Mutating a minibinder against ribonuclease P protein

The target is the protein component of ribonuclease P from Christiangramia.

Target sequence: MDQSLGKNQKLKSKKLIDKLFIEGQSVKAFPLKLVYTEIDQAQISDNKVAFSVPKKLFKNAADRNRIKRLMREIFRKNKYLLTKDLSAPHAFMLIYISREEASYQKLETCFTALSGKFRKKLEGHEEKSS

Starting binder, a 69-residue minibinder: MLRLSVEFERVTFSDGTVVKVAHYFVEDDGGDIEILPVFFSSLSVSDEEIVERNRERVERRLRRYLERQ

Predicted starting complex, target first:
Amino acid sequence: MDQSLGKNQKLKSKKLIDKLFIEGQSVKAFPLKLVYTEIDQAQISDNKVAFSVPKKLFKNAADRNRIKRLMREIFRKNKYLLTKDLSAPHAFMLIYISREEASYQKLETCFTALSGKFRKKLEGHEEKSS
Amino acid sequence: MLRLSVEFERVTFSDGTVVKVAHYFVEDDGGDIEILPVFFSSLSVSDEEIVERNRERVERRLRRYLERQ
């Protein structure tokens, strides 16, 4: 007789919640931060992305929306730099971490650098050269 | 005086998935703001539960920050 059905159900719920408490791995190229995590799915799934401009850094909603639009446009144009040759789908979050607005050109350069750092971390091993 | 604070945000992914994000900030008397680790959670988890579950991780990060000073 299975006396632990209720406990087993609680354990399954806690595992799902614990997976969502992921500290997300991250890379930075100021003023951008990329937080990412592998999607643990057996079914076919595409990468997904979200964009964030914290209220603490920009109190005005119009400013936050303008910066988000720039980040979305840069991602759309350059997302191949992040997503090529991935072995599993990822959830990405691109976060703006400065109180100063950067130009489109600056952000595009930083996104390129950010993508390089992401791919280096994705190799999964510490560098042992020299 | 150094202060730790947290801001919660509901964030929508490109596929329509909505999560709760906790952004941690460190403020000191000079007005500097640093972003400590960001956590994702289900919308059903309260802000208090998120803070409690991540307390040890945040404390470790804050300790590392203070040692760098």
């Amino acid at each position: 007789m299975d006396q632990s059905l209720g406990k087993n159900q609680k354990l399954k719920s806690k595992k799902l919640i614990d997976k969502l408490f992921i500290e997300g791995q991250s890379v930075k190229a100021f003023p951008l931060k990329l937080v990412y995590t592998e999607i643990d799915q057996a079914q076919i799934s595409d990468n997904k992305v979200a964009f964030s401009v914290p209220k603490k850094l920009f109190k005005n909603a119009a400013d936050r929306n303008r910066i988000k639009r720039l980040m979305r446009e840069i991602f759309r144009k350059n997302k191949y730099l992040l997503t090529k040759d991935l072995s599993a789908p990822h959830a990405f979050m691109l976060i703006y971490i400065s109180r100063e607005e950067a130009s489109y050109q600056k952000l595009e350069t930083c996104f390129t650098a950010l993508s390089g750092k992401f791919r280096k971390k994705l190799e999964g091993h510490e560098e042992k050269s020299s | 005086m150094l202060r730790l604070s947290v801001e919660f945000e509901r964030v929508t992914f490109s596929d329509g998935t909505v999560v709760k994000v906790a952004h941690y900030f460190v403020e000191d008397d000079g007005g500097d703001i640093e972003i400590l680790p960001v956590f994702f959670s289900s919308l059903s988890v309260s802000d208090e539960e998120i803070v409690e579950r991540n307390r040890e991780r945040v404390e470790r990060r804050l300790r590392r920050y203070l040692e760098r000073q």

All structures and binding effects here are computed, so experiments might show something different.

1. Is mutating binder Pro37 to Thr and Phe39 to Ala deleterious to binding? Prediction: No, it is advantageous. Both third-strand positions leave target Glu23 as the binder shifts: Thr37 settles against target Ile95, and Ala39 against target Phe21, which binder Phe13 now also reaches. Removing a bulky ring and a strand-distorting proline may let the sheet sit better, although their effects cannot be separated. This mutant replaces the starting binder as the reference, the best design so far.

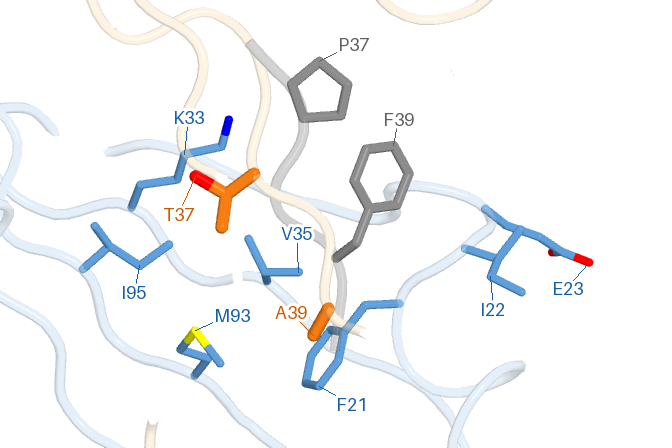
Pro37 to Thr and Phe39 to Ala near target Phe21, Glu23 and Ile95, with old side chains gray, new ones orange and target residues blue. Throughout, dashed lines are the polar contacts of just the one model drawn; the text follows the consensus of the predictions, so the two can differ.

2. If Asp32 to Ile and Ala39 to Pro were the only differences from the reference, would binding remain the same? Prediction: No, it would decrease sharply. In the third strand, Ile32 still meets target Lys56 but cannot keep the aspartate's salt bridge to target Arg99. Pro39 trades target Phe21 for Leu20 and, lacking an amide hydrogen, may also disturb the strand.

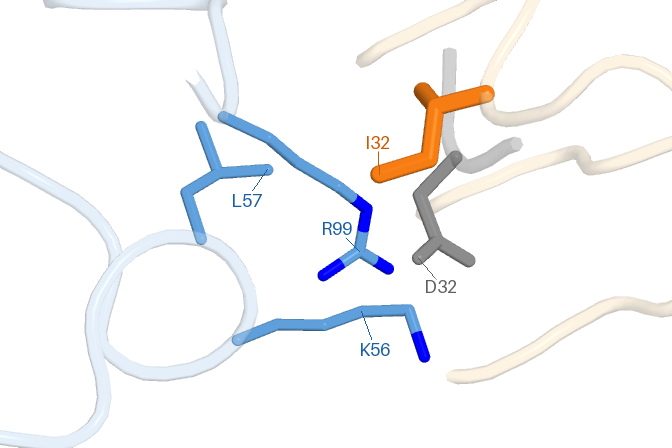
Asp32 to Ile beside target Lys56, Leu57 and Arg99.

3. Is mutating Asp15 to Pro and Glu34 to Gln expected to increase affinity? Prediction: No, a decrease is expected. Loop residue 15 loses its salt bridge to target Lys48, and neighboring Ser14 loses its hydrogen bonds to the backbone of target Val49. In the third strand, Gln34 offers target Lys33 a hydrogen bond where glutamate formed a salt bridge. Both lysines probably prefer a charged partner.

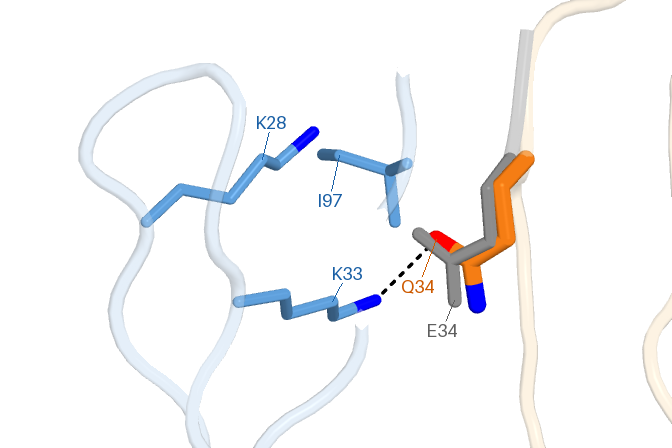
Glu34 to Gln near target Lys28, Lys33 and Ile97.

4. Is the combination of Asp32 to Ile, Arg57 to Leu and Glu67 to Ala deleterious? Prediction: Yes, it weakens binding. The salt bridge from position 32 to target Arg99 disappears again. In the helix, Arg57 donates a hydrogen bond to the backbone of target Ile22, whereas leucine has no side-chain donor and only grazes target Phe21. Helix position 67 stays clear of the target, so the lost polar contacts are the likelier cause.

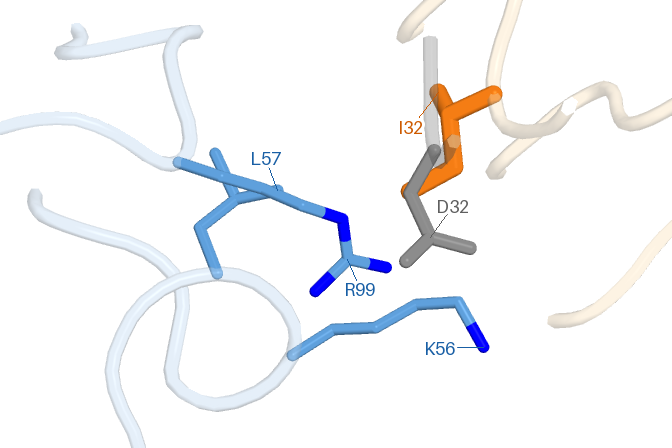
Asp32 to Ile with target Lys56, Leu57 and Arg99.

5. With Val11 to Leu, His23 to Asn and Leu36 to Glu, would binding stay the same? Prediction: No, it would decrease. First-strand Leu11 keeps target Met93 and adds Ala50 and Ser52, while third-strand position 36 remains marginal. In the second strand, however, Asn23 gives up the histidine's hydrogen bond to target Ser52 and its close fit against Pro54 and Ile95. The smaller amide may leave that site underfilled.

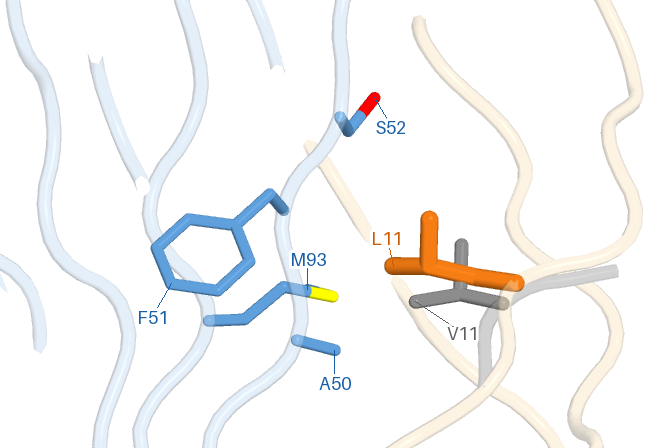
Val11 to Leu near target Ala50, Ser52 and Met93.

6. Are Thr17 to Glu, Glu52 to Arg and Asn54 to Ser together expected to raise affinity? Prediction: Yes, an increase is expected. Second-strand Thr17 only brushes the target, but glutamate forms a salt bridge with target Lys48, joining binder Asp15. Helix positions 52 and 54 make no lasting contact before or after. The new charge pair is the most visible explanation, though it is not tested alone. This mutant becomes the reference.

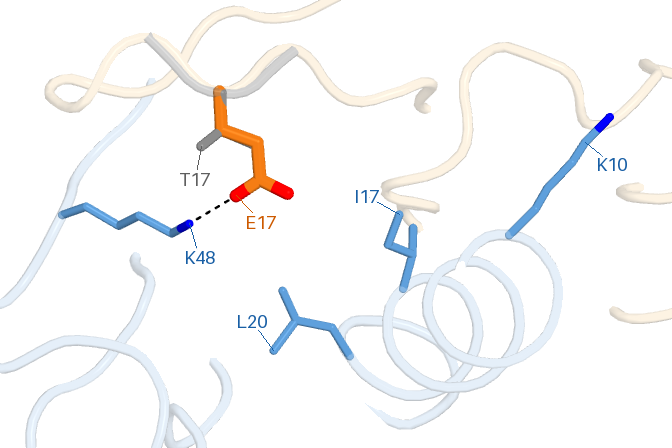
Thr17 to Glu near target Ile17, Leu20 and Lys48.

7. Is mutating Asp32 to Ile, Ala39 to Leu and Ser54 to Thr deleterious? Prediction: Yes, severely. Position 32 forfeits its salt bridge to target Arg99. Leu39 contacts target Met93 instead of Phe21, and binder Phe13 loses both of those partners. Thr54 reaches target Phe21 from the helix, apparently without compensating. A larger residue at 39 may crowd this hydrophobic patch.

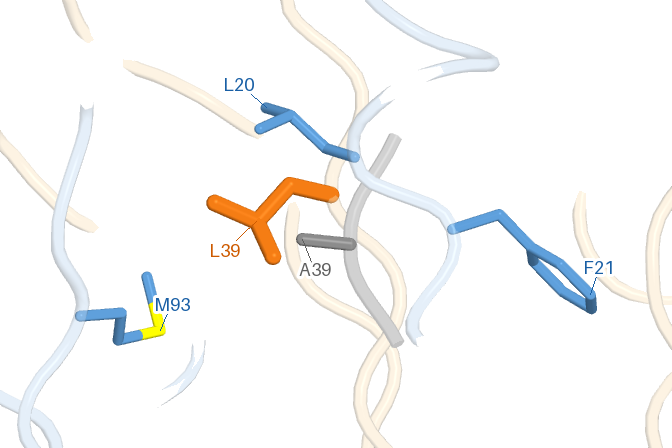
Ala39 to Leu among target Leu20, Phe21 and Met93.

8. If Ile33 to Leu, Val45 to Ile and Glu56 to Pro were the only changes, would binding hold steady? Prediction: No, it would decrease. None of the original residues has a stable target contact, and among the replacements only third-strand Leu33 skims target Leu57 and Arg99. The effect is probably indirect: loop residue 45 changes little chemically, but proline at 56 could kink the helix. Binder Glu7 and Glu27 also lose their close fit against target Lys56.

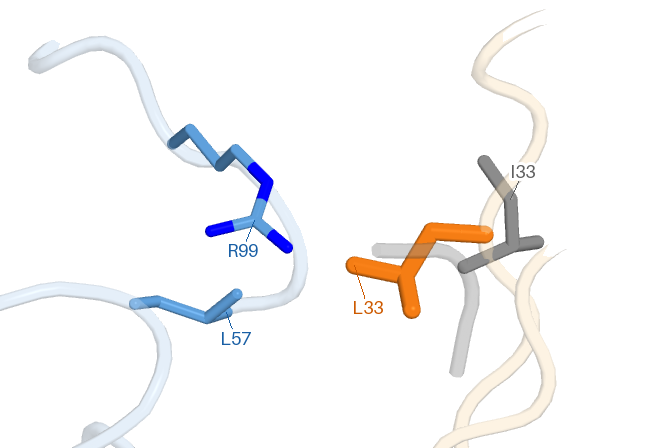
Ile33 to Leu beside target Leu57 and Arg99.

9. Should Glu7 to Leu and Phe40 to Tyr increase affinity? Prediction: No, a decrease is expected. First-strand Glu7 accepts hydrogen bonds from the backbone of target Lys55 and Lys56. Leucine still lies against target Pro54 and Lys55 but cannot make those bonds. In the third strand, Tyr40 loses the phenylalanine's contact with target Ile22, perhaps because its hydroxyl suits that nonpolar surface poorly.

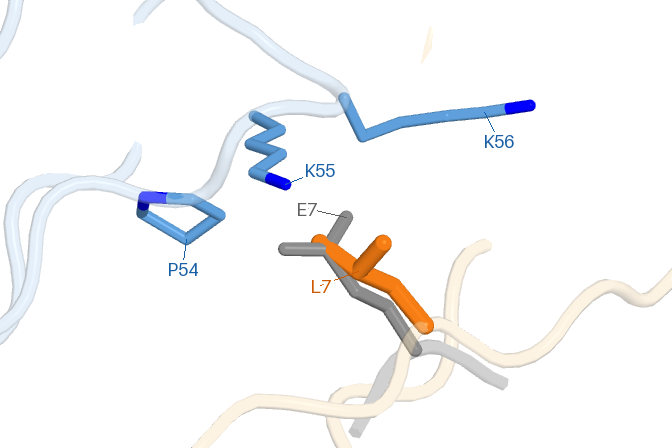
Glu7 to Leu beside target Pro54, Lys55 and Lys56.

10. Is the set Glu7 to Lys, Phe13 to Asp and Glu17 to Arg deleterious? Prediction: Yes, severely. No reliable binding arrangement emerges, so only the old contacts can guide us. First-strand Phe13 nestles among target Phe21, Lys48, Val49, Ala50, Ala91 and Met93, a largely nonpolar site where a carboxylate should be costly. The charge reversals at 7 and 17 would also bring positive groups toward target lysines.

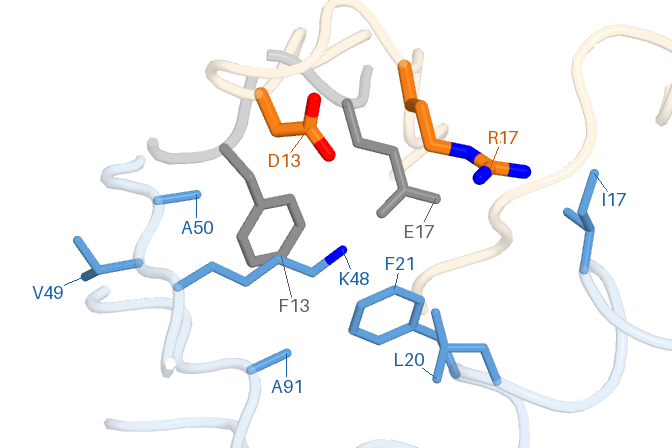
Phe13 to Asp and Glu17 to Arg, laid onto the reference pose, near target Phe21, Lys48, Val49 and Ala50.

11. With only Phe13 to Leu and Glu17 to Gly, would binding remain the same? Prediction: No, it would fall steeply. Leucine is hydrophobic, yet it makes only glancing contact with target Lys48, Val49 and Ala50, suggesting that this site needs the ring's size and shape. Gly17 abandons the salt bridge to target Lys48 and may loosen the second strand.

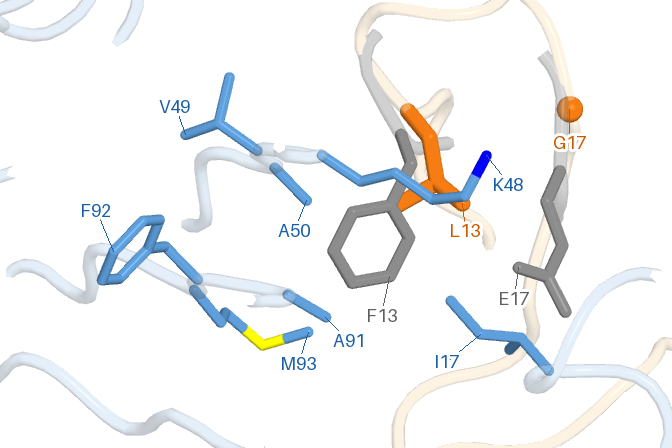
Phe13 to Leu and Glu17 to Gly near target Lys48, Val49, Ala50 and Met93.

12. Is mutating Glu17 to Asp, Ser41 to Lys and Arg53 to Val expected to increase affinity? Prediction: No, a large decrease is expected. Asp17 preserves the salt bridge to target Lys48, which points suspicion elsewhere. Loop residue 41 moves from target Ile17 to Leu20, and helix residue 53 loses its salt bridge to target Asp18. The binder shifts, and its Asp32 parts from target Lys56 and Arg99.

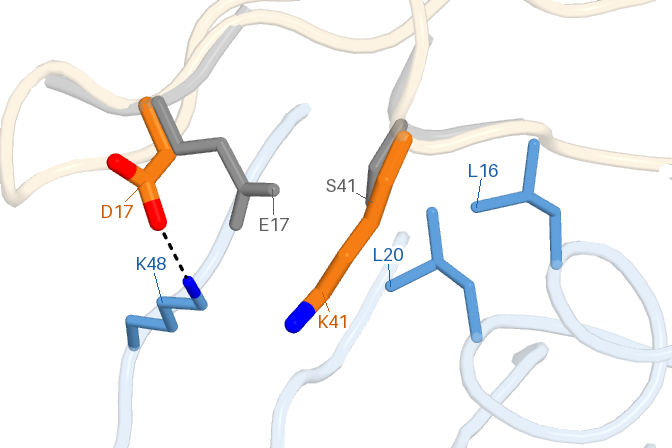
Ser41 to Lys and Glu17 to Asp near target Leu16, Leu20 and Lys48, with the reference binder laid onto the new pose.

13. Are Phe13 to Leu and Arg57 to Trp together deleterious? Prediction: Yes, strongly. Of the phenylalanine's target partners, Leu13 retains only Lys48. In the helix, Trp57 still rests against target Ile22 but loses the arginine's hydrogen bond to its backbone. Leu13 now coincides with a large predicted loss even with Glu17 intact, strengthening the case for the ring.

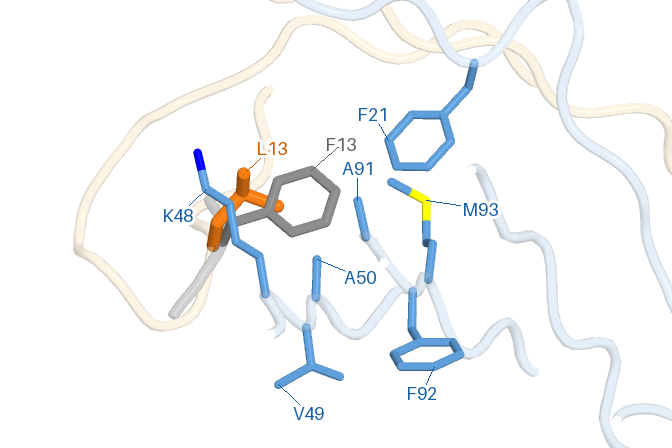
Phe13 to Leu among target Phe21, Lys48, Ala91 and Met93.

14. If Ala39 to Leu, Phe40 to Glu and Val45 to Gly were the only differences, would binding be unchanged? Prediction: No, it would drop sharply. Leu39 leaves target Phe21 for Leu20, and Glu40 loses the ring's contact with target Ile22. Loop position 45 stays off the target, though glycine could add flexibility. Both bulk at 39 and charge at 40 plausibly disrupt the fit against the target's helix.

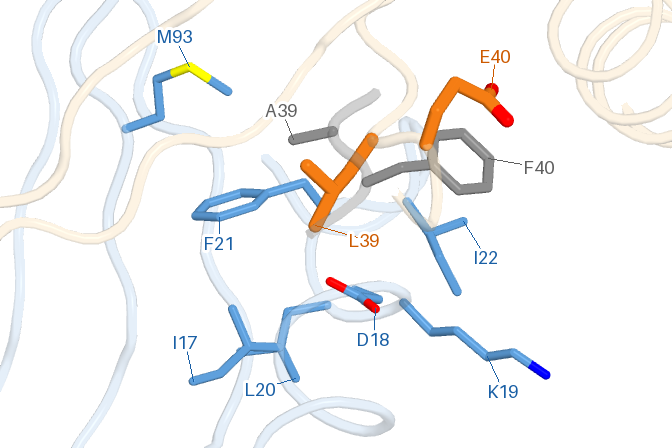
Ala39 to Leu and Phe40 to Glu near target Leu20, Phe21 and Ile22.

15. Should Thr12 to Met and His23 to Tyr raise affinity? Prediction: No, a decrease is expected. First-strand position 12 remains peripheral, and Tyr23 reproduces the histidine's hydrogen bond to target Ser52 and its contacts with Pro54 and Ile95. These local contacts do not explain the result. Farther away, binder Phe13 loses target Phe21, and binder Glu27 and Asp32 ease away from target Lys56.

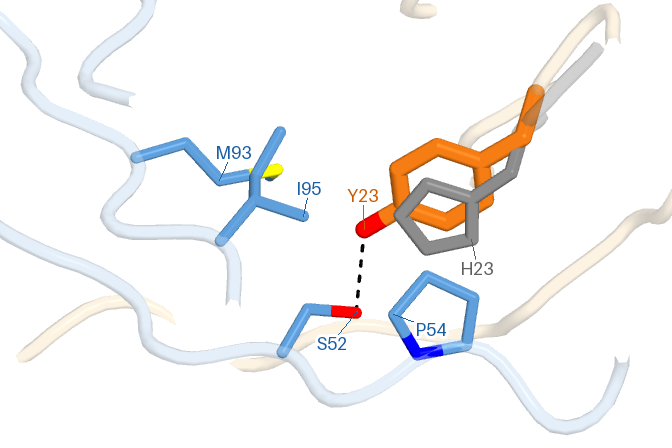
His23 to Tyr near target Ser52, Pro54 and Ile95.

16. Is mutating Asp15 to Ser, Asp32 to Arg and Thr37 to Asp deleterious? Prediction: Yes, binding weakens. Ser15 still touches target Lys48 but without a salt bridge. Arg32 loses target Lys56 and Arg99, as like charges would suggest, and Asp37 leaves the nonpolar target Ile95. The binder shifts, also breaking the salt bridge from its Glu34 to target Lys33.

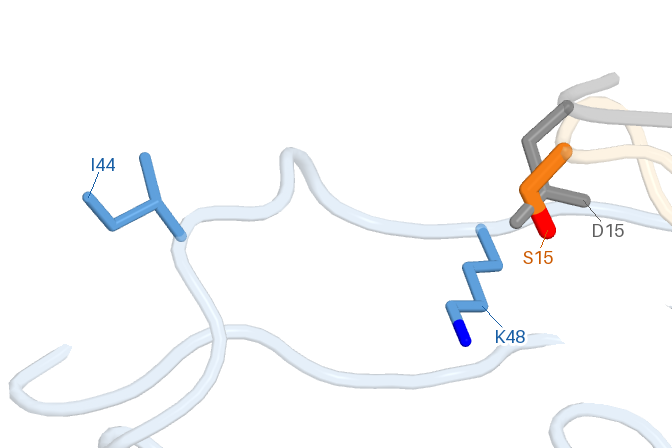
Asp15 to Ser near target Ile44 and Lys48.

17. With Glu34 to Ala, Thr37 to Ser and Arg53 to Asn, would binding stay the same? Prediction: No, it would decrease. Ala34 gives up target Lys33 and Ile97. As the binder repositions, Ser37 exchanges target Ile95 for a hydrogen bond to Glu23, and Asn53 touches target Phe21 instead of pairing with Asp18. The new contacts apparently cannot replace the lost salt bridges and nonpolar packing.

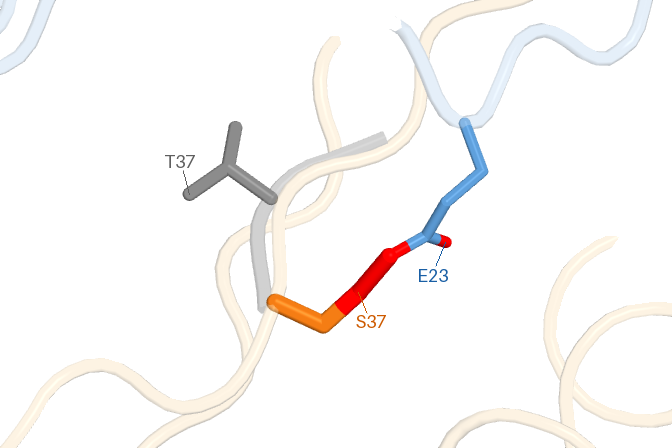
Thr37 to Ser beside target Glu23, with the reference binder laid onto the new pose.

18. Are Val21 to Phe and Glu27 to Trp expected to increase affinity? Prediction: No, a decrease is expected. In the second strand, the binder's new Phe21 keeps target Met93 and adds Ser52 and Ile95, but binder Phe13 loses the target's Phe21 and Met93, possibly through crowding. Trp27 lies against target Lys56 without the glutamate's salt bridge. Extra bulk does not appear to make up for these losses.

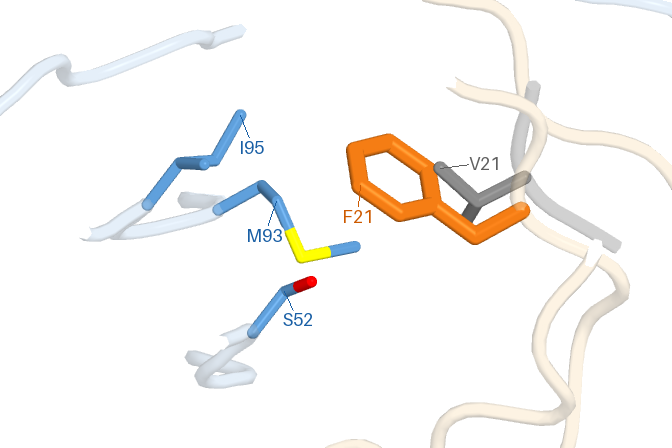
Binder Val21 to Phe near target Ser52, Met93 and Ile95.

The best design overall is mutant 6, which carries Pro37 to Thr and Phe39 to Ala from mutant 1, plus Thr17 to Glu, Glu52 to Arg and Asn54 to Ser. It is predicted to bind far better than the starting binder, with a confidently modelled interface.

Final sequence: MLRLSVEFERVTFSDGEVVKVAHYFVEDDGGDIEILTVAFSSLSVSDEEIVRRSRERVERRLRRYLERQ

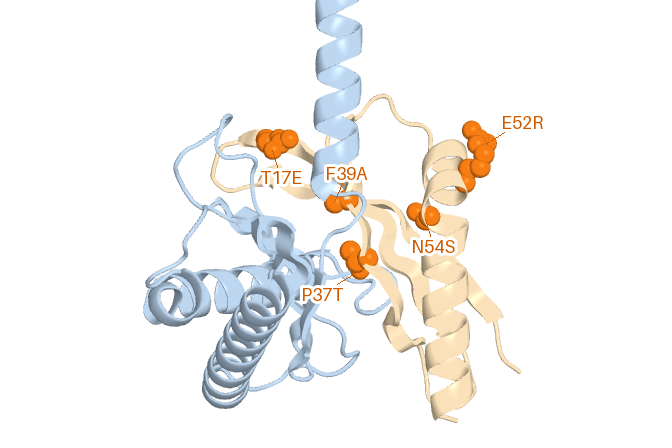
The whole final complex, with the target pale blue, the binder pale orange and side chains that differ from the start as orange spheres.

What does this target want from a binder? Because every mutant combines mutations, individual preferences remain inferences. The predictions favor a hydrophobic center built on binder Phe13, between target Phe21, Ala50, Ala91 and Met93, supported by binder Val11 and Val21. Nearby they favor a small Ala39, Thr37 against target Ile95, and Phe40 against target Ile22.

Around that center, they favor acidic binder residues facing the target's basic ones: Asp15 and Glu17 at Lys48, Glu27 at Lys56, Asp32 at Arg99, and Glu34 at Lys33. Binder Arg53 supplies the opposite pairing with target Asp18. Hydrogen bonds complete the modelled fit, from binder Glu7 to the backbone of target Lys55 and Lys56, binder Ser14 to target Val49, binder His23 to target Ser52, and binder Arg57 to the backbone of target Ile22.

The predictions argue against shrinking or charging position 13, enlarging position 39, neutralizing or reversing the paired charges, and introducing proline at 15, 39 or 56.